# A nanobody interface with a bacterial nucleotidyl transferase domain

Binding this site means covering nonpolar side chains while compensating nearby charges and backbone groups for the water they lose. The target is a bacterial polymerase nucleotidyl transferase domain-containing protein, and the site spans helices, loops and a strand. All structures and outcomes here are computed predictions rather than experimental measurements.

Target sequence: MSKQKILEQLKKYKEQNSFKYGINALGIFGSVARGQEKPDSDIDIFVKTETPNPFLAVHIKEDLEKLFLTHVDIVRIRENMSTYLKNRIDQEGIYVR

Starting nanobody: QVQLQESGGGLVQPGGSLRLSCAASGFAFSDYDMNWVRQAPGEGREWVSSISANAKEKYYADSVKGRFTIARDNVKNTLYLLMDSLKSDDTAVYYCARFLDTFSDSEPSIGSWGQGTQVTVSS

In silico complex, binder last:
């Protein structure tokens, strides 16, 4: 699935589910965001939610895996997150609106 | 290895109070956000509360907000849940849990779960 198609579907997903899951921000990073995805590439997703409820992240992961038919990694954005992950998202992250 | 041991559960009447503790070892406790999760009989696991590593940010599920207080002691490596105004709906096994930044599988905690402590609120 192409970067463009992933972003379009992710934007629609955010619009439909933001209230249900308290999604404040959603986007991609990693190989898909860099335009280097392969057919079997994982999709790296970053999310910010109103609360740190870990089951919200699990539900979003499961929903997106069904949507994209591939493995999805979720990274929750927070103040005290890994410097490595924060820098990756800052450098290559693409938010959906 | 990461170990989490919950204690302080018991049988209480509605309106009663309990203080849960979770003793942590095998990791740098003060570096991690910590969580309480509960599971009622026949139900899935439900997030209850979270506290940041430095204890400056505290979060509560709507169902417990105003009744429960999360706290931690980073010197004693202990997580607490002070439960007031208990209701029958609070009956569950309560788990102490550490969560990581990344969720690569279906489990919400890659770090660990404790064995749980039973809280029973009977009318």

Numbering is sequential along each chain, not by an antibody scheme. Substitutions are always in the binder, and each trial is compared with the parent sequence, the best design so far.

## CDR3 and the target strand

Trial 1 combines p.Leu100Asp and p.Phe103Val in CDR3. Leu100 has no stable contact, while Phe103 rests against target Pro54 and Ala57 and pairs its backbone with Ile74. The substitutions are expected to strengthen the complex greatly and are carried forward. The Asp100 backbone hydrogen-bonds to target Arg76, and Val103 keeps the pairing while contacting target Val58 and Arg76. Beta-branched valine may suit strand pairing, though neither substitution is tested alone.

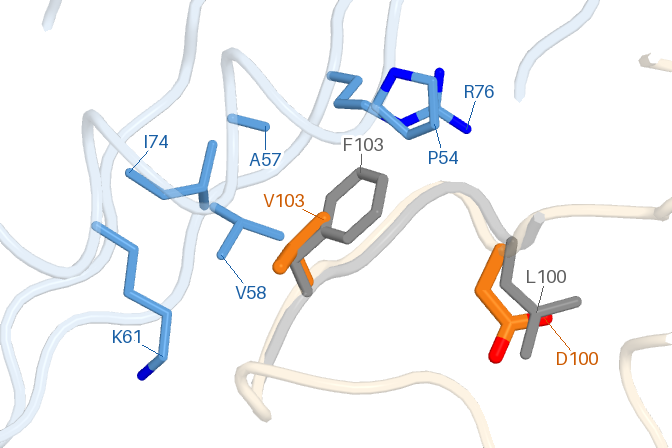
p.Phe103Val and p.Leu100Asp, with old side chains gray, new ones orange and target residues, including Val58, Ile74 and Arg76, blue. In every panel, a dashed line is a polar contact in that particular model; the description keeps to bonds found in a majority of the models.

Trial 2 makes p.Tyr32Asn and p.Asp33Leu in CDR1, plus p.Asp101Tyr in CDR3. Tyr32 grazes target Asn80, Asp33 hydrogen-bonds to it, and both aspartates form salt bridges with target Arg78. Asp101 also bonds to the backbones of target Arg76 and Ser82 and contacts Met81 and Leu85. In this variant, predicted recognition of the target is much poorer. The binder shifts, Leu33 meets target Pro52, and Asn32 and Tyr101 lack stable partners. Losing both salt bridges probably contributes.

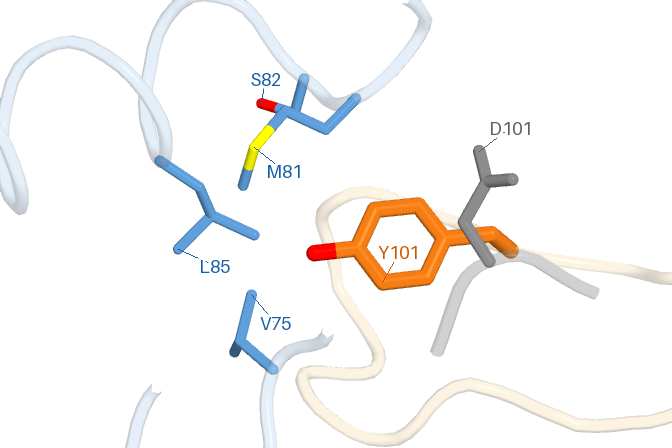
p.Asp101Tyr near target Val75, Met81, Ser82 and Leu85, with the old binder overlaid on the new pose.

Trial 3 pairs p.Asp101His with p.Ser104Thr, replacing that same aspartate and a CDR3 serine bonded to target Lys61 and Asp73. Swapped into the parent sequence, they severely impair predicted binding. His101 retains only target Arg78 as a partner, without a salt bridge, and the Thr104 backbone bonds to target Lys61 and His71. Mostly neutral histidine seems a poor replacement for a carboxylate.

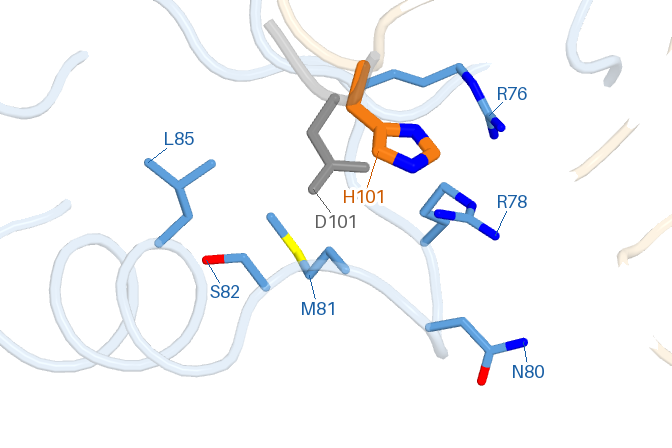
p.Asp101His with target Arg76, Arg78, Met81 and Ser82.

Trial 4 introduces p.Asp33His, p.Asp101Trp and p.Val103Met, replacing both acidic partners of target Arg78 and the valine paired with target Ile74. Together they are expected to weaken the complex greatly. The pose changes, and Trp101 lies against target Pro54, Ala57, Arg76 and Arg78, while His33 only brushes target Asn80 and Met103 disengages. Aromatic packing apparently cannot replace the salt bridges and backbone pairing.

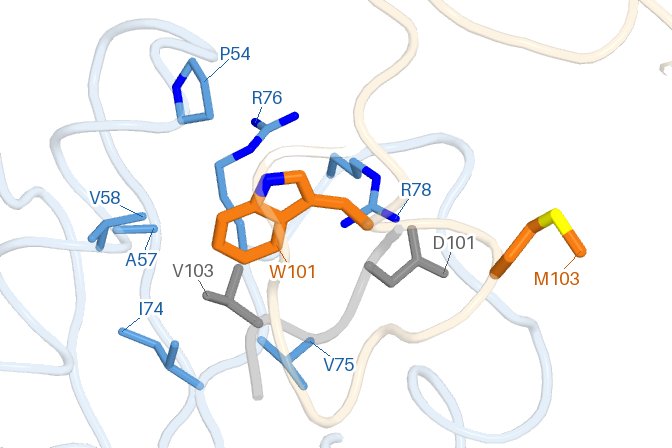
p.Asp101Trp and p.Val103Met with target Pro54, Ala57, Ile74, Arg76 and Arg78.

## The CDR2 rim and the centre of CDR3

Trial 5 tests p.Ala53Tyr in CDR2, where alanine lightly touches target Asn80. In this variant, predicted recognition is poorer. Tyr53 packs against that asparagine, but binder Asp33 loses its hydrogen bond to it, and binder Trp47 and Val103 lose contact with target Pro52 and Arg76, respectively. The ring may crowd the rim.

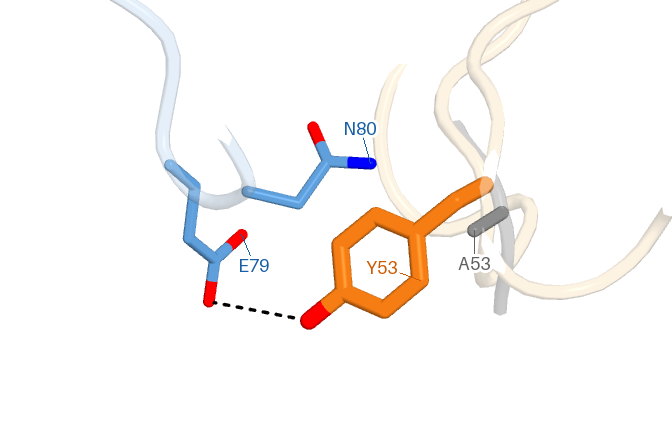
p.Ala53Tyr beside target Glu79 and Asn80.

Trial 6 spans the three CDRs with p.Asp31Gly, p.Ser50Ala and p.Asp101Ser. The Asp31 backbone bonds to target Asn80, Ser50 grazes target Pro52, and Asp101 bridges to target Arg78. Placed in the parent sequence, the substitutions sharply reduce modelled binding. Gly31 and Ala50 preserve their contacts, whereas Ser101 makes only a hydrogen bond to target Arg78, so position 101 is the likeliest cause.

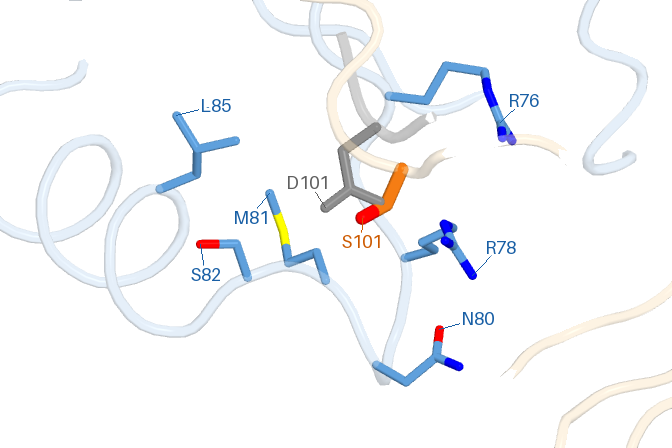
p.Asp101Ser with target Arg76, Arg78, Met81 and Ser82.

Trial 7 tests p.Asp101Tyr alone, replacing the residue that links target Arg76, Arg78 and Ser82. It is expected to weaken the complex greatly. Tyr101 settles on target Pro54, the binder moves, and even binder Asp33 loses its salt bridge. The small acid at 101 appears to hold the surrounding interface in register.

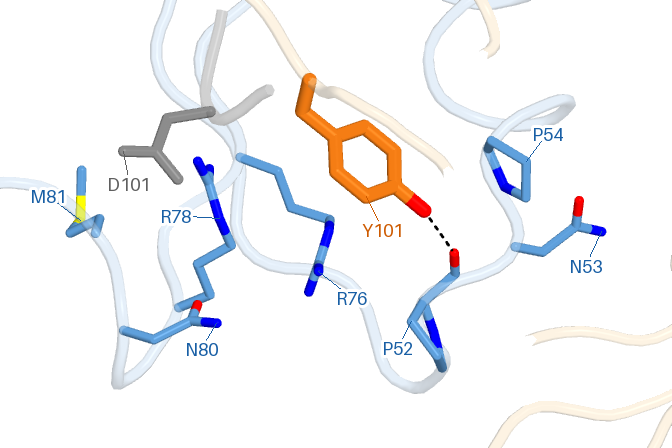
p.Asp101Tyr with target Pro54, Arg76, Arg78 and Asn80.

Trial 8 combines p.Asp101Glu with p.Val103Phe, lengthening the acid at target Arg78 and replacing the valine against target Val58 and Arg76. Predicted recognition is poorer in this variant. Glu101 keeps the aspartate's contacts and Phe103 covers target Pro54, Ala57 and Ile74, but binder Asp33 and Asp100 lose hydrogen bonds to target Asn80 and Arg76, respectively. The added bulk may displace these neighbours.

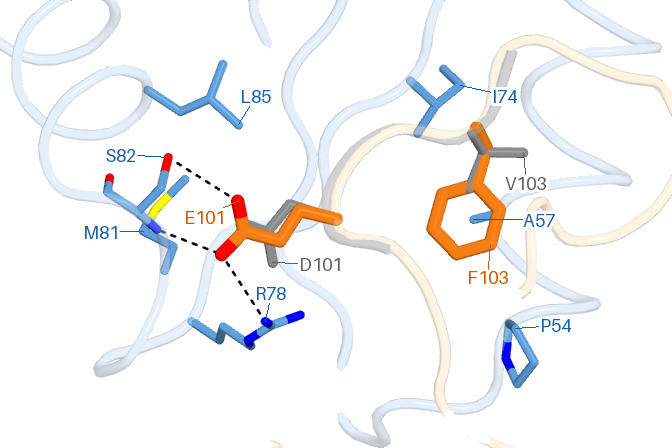
p.Asp101Glu and p.Val103Phe with target Pro54, Ile74, Arg78 and Ser82.

Trial 9 makes p.Ser50Ile in CDR2, where serine just reaches target Pro52. Swapped into the parent sequence, it impairs predicted binding. Ile50 packs against the proline, which loses contact with binder framework residue Trp47. Isoleucine may compete with the tryptophan, outweighing new packing by binder Tyr59 and Phe99.

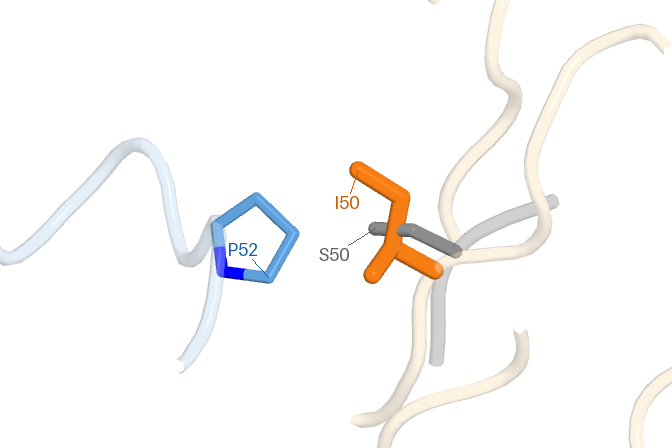
p.Ser50Ile beside target Pro52.

Trial 10 tests p.Val103Gly, at the valine that contacts target Val58 and Arg76 and pairs with Ile74. The complex is expected to be much weaker. Gly103 holds no stable contact, and binder Asp100 and Asp101 lose their backbone bonds to target Arg76. Flexible and lacking a side chain, glycine probably loosens this whole segment.

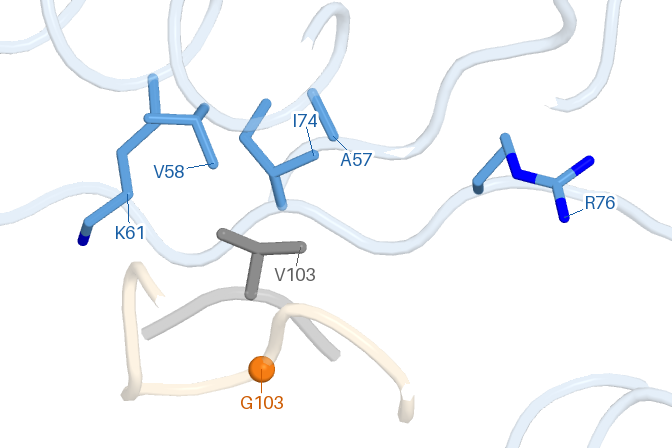
p.Val103Gly with target Val58, Ile74 and Arg76.

## CDR3 between the target helix and loop

Trial 11 introduces p.Ser106Arg in CDR3, where serine brushes target Val58 and Glu62. In this variant, predicted recognition is better, and it becomes the parent sequence. Arg106 has no lasting contact, but binder Ile110 now packs against target Pro54 and Phe55. Loop rearrangement or longer-range attraction to target Glu62 might help, though the contacts leave the cause open.

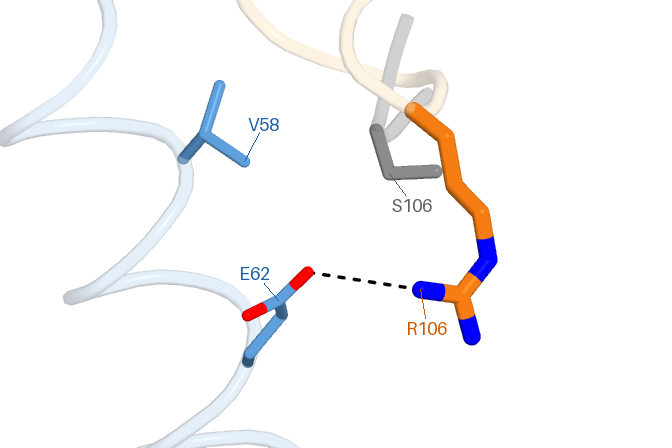
p.Ser106Arg near target Val58 and Glu62.

Trial 12 applies p.Asp101Glu and p.Val103Phe to this background, where Asp101 still bridges to target Arg78 and Val103 contacts target Val58 and Arg76. In the updated parent sequence, the pair severely impairs predicted binding. The salt bridge and backbone pairing survive, but binder Asp100 again loses its bond to target Arg76, and binder Glu57 approaches target Glu79. Repulsion between those glutamates may add to the cost.

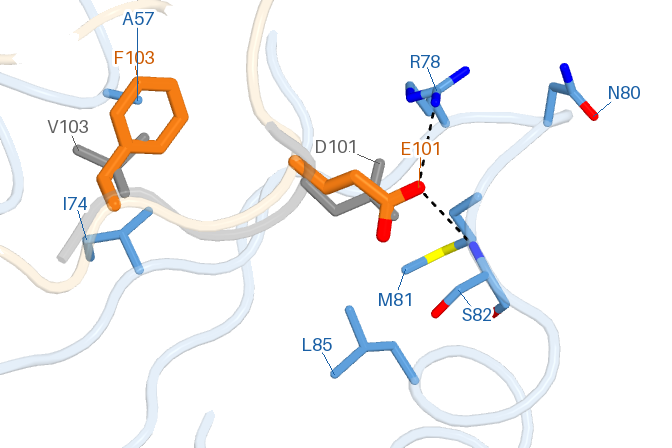
p.Asp101Glu and p.Val103Phe with target Ala57, Ile74, Arg78 and Met81.

Trial 13 joins p.Tyr32Leu in CDR1 with p.Phe99Tyr in CDR3. Tyr32 skims target Asn80, and Phe99 rests on target Pro54. The pair is expected to weaken the complex greatly. Leu32 has no stable partner, Tyr99 contacts target Arg76 instead, and binder Ile110 also leaves target Pro54. The added hydroxyl may suit this nonpolar spot poorly, although the CDR1 substitution could contribute.

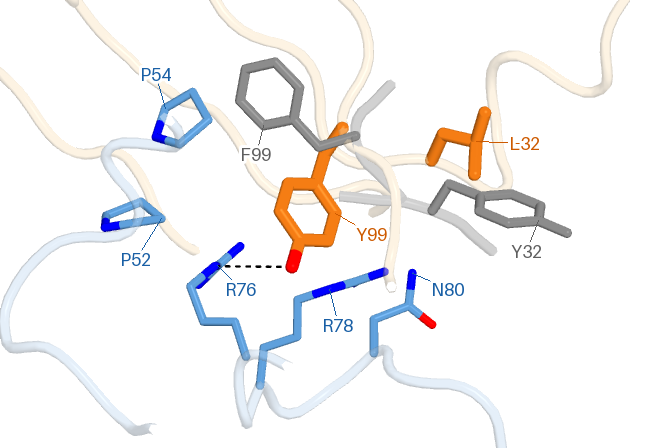
p.Phe99Tyr and p.Tyr32Leu with target Pro54, Arg76 and Asn80.

Trial 14 makes p.Asp101Trp, p.Glu107Trp and p.Ile110Tyr in CDR3. Asp101 bridges to target Arg78, Glu107 has no lasting contact, and Ile110 covers target Pro54 and Phe55. In this variant, modelled recognition is much poorer. The binder repositions, with Trp101 on target Pro54, Trp107 on target Ala57, Ile74 and Arg76, and Tyr110 disengaged. Losing Asp101 could be explanation enough, given trial 7.

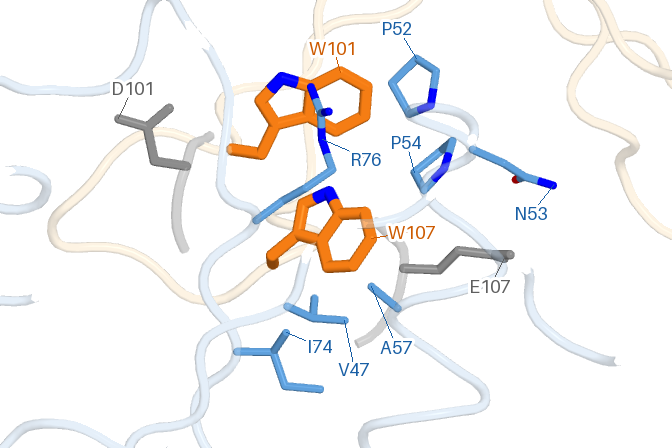
p.Asp101Trp and p.Glu107Trp with target Pro54, Ala57, Ile74 and Arg76.

## The nonpolar patch and its borders

Trial 15 combines p.Asp105Asn, p.Glu107Arg and p.Ile110Leu in CDR3. Asp105 grazes target Lys61, Glu107 lacks a stable partner, and Ile110 contacts target Pro54 and Phe55. Swapped into the parent sequence, the substitutions boost predicted binding and are carried forward. Asn105 hydrogen-bonds to target Lys61 and His71, Leu110 lies against target Phe55 and Val58, and Arg107 remains free. The amide's bonds and the adjusted packing may both help, but their effects are not separated.

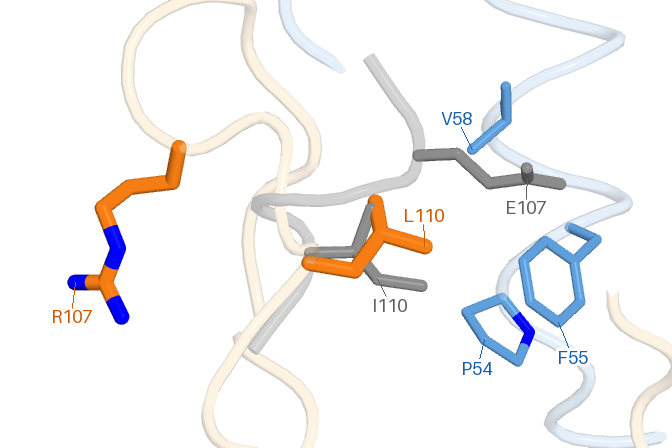
p.Ile110Leu and p.Glu107Arg with target Pro54, Phe55 and Val58.

Trial 16 pairs p.Asp33Phe in CDR1 with p.Tyr59Phe in CDR2. Asp33 engages target Arg78 and Asn80, and Tyr59 rests on target Pro52. The substitutions are expected to weaken the complex greatly. Both phenylalanines contact that proline, and binder Asp31 loses its bond to target Asn80. Since position 59 keeps its packing, the missing carboxylate is the likelier cause.

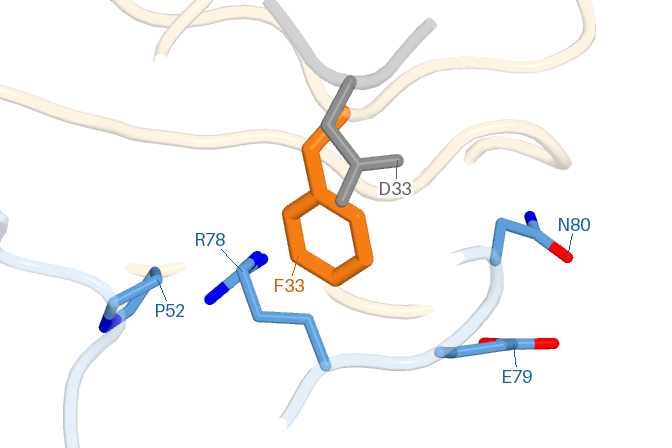
p.Asp33Phe with target Pro52, Arg78 and Asn80.

Trial 17 tests p.Leu110Ser, at the CDR3 leucine against target Phe55 and Val58. In this variant, predicted recognition is much poorer. Ser110 makes no stable contact, and binder Val103 loses its packing against target Arg76. Serine is probably too small and polar to cover this helix face.

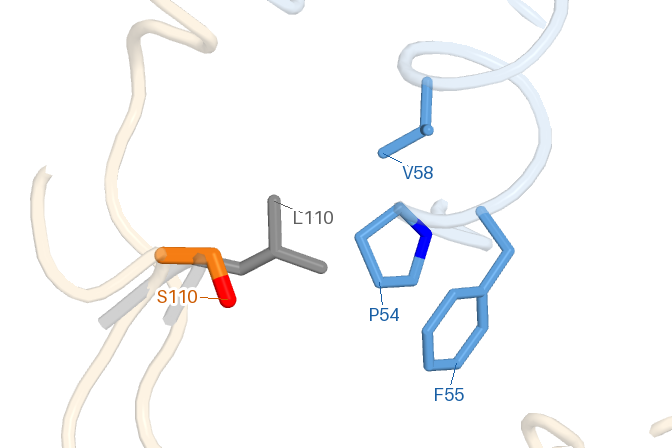
p.Leu110Ser with target Pro54, Phe55 and Val58.

## The whole interface

The best design comes from trial 15 and carries p.Leu100Asp, p.Phe103Val, p.Asp105Asn, p.Ser106Arg, p.Glu107Arg and p.Ile110Leu. Its predicted binding ranks far above that of the start, and its interface is confidently modelled.

Final sequence: QVQLQESGGGLVQPGGSLRLSCAASGFAFSDYDMNWVRQAPGEGREWVSSISANAKEKYYADSVKGRFTIARDNVKNTLYLLMDSLKSDDTAVYYCARFDDTVSNRRPSLGSWGQGTQVTVSS

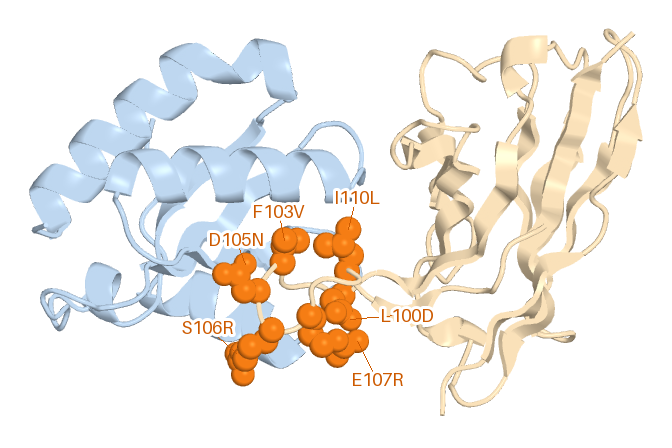
The whole final complex, with the target pale blue, the binder pale orange and side chains that differ from the start as orange spheres.

The predictions favor aspartates at binder positions 33 and 101 to meet target Arg78, and a compact valine at 103, where CDR3 pairs with the target strand. They favor an aliphatic residue such as leucine at binder position 110, while binder Val37, Arg45, Trp47, Tyr59 and Phe99 cover the patch from target Pro52 to Phe55. Binder Arg106 is favored individually, whereas Asp100, Asn105 and Arg107 have support only in combination. The predictions argue against replacing either bridging aspartate, putting glycine at 103 or serine at 110, and adding bulk at binder positions 50 and 53, where new packing comes at the expense of existing contacts.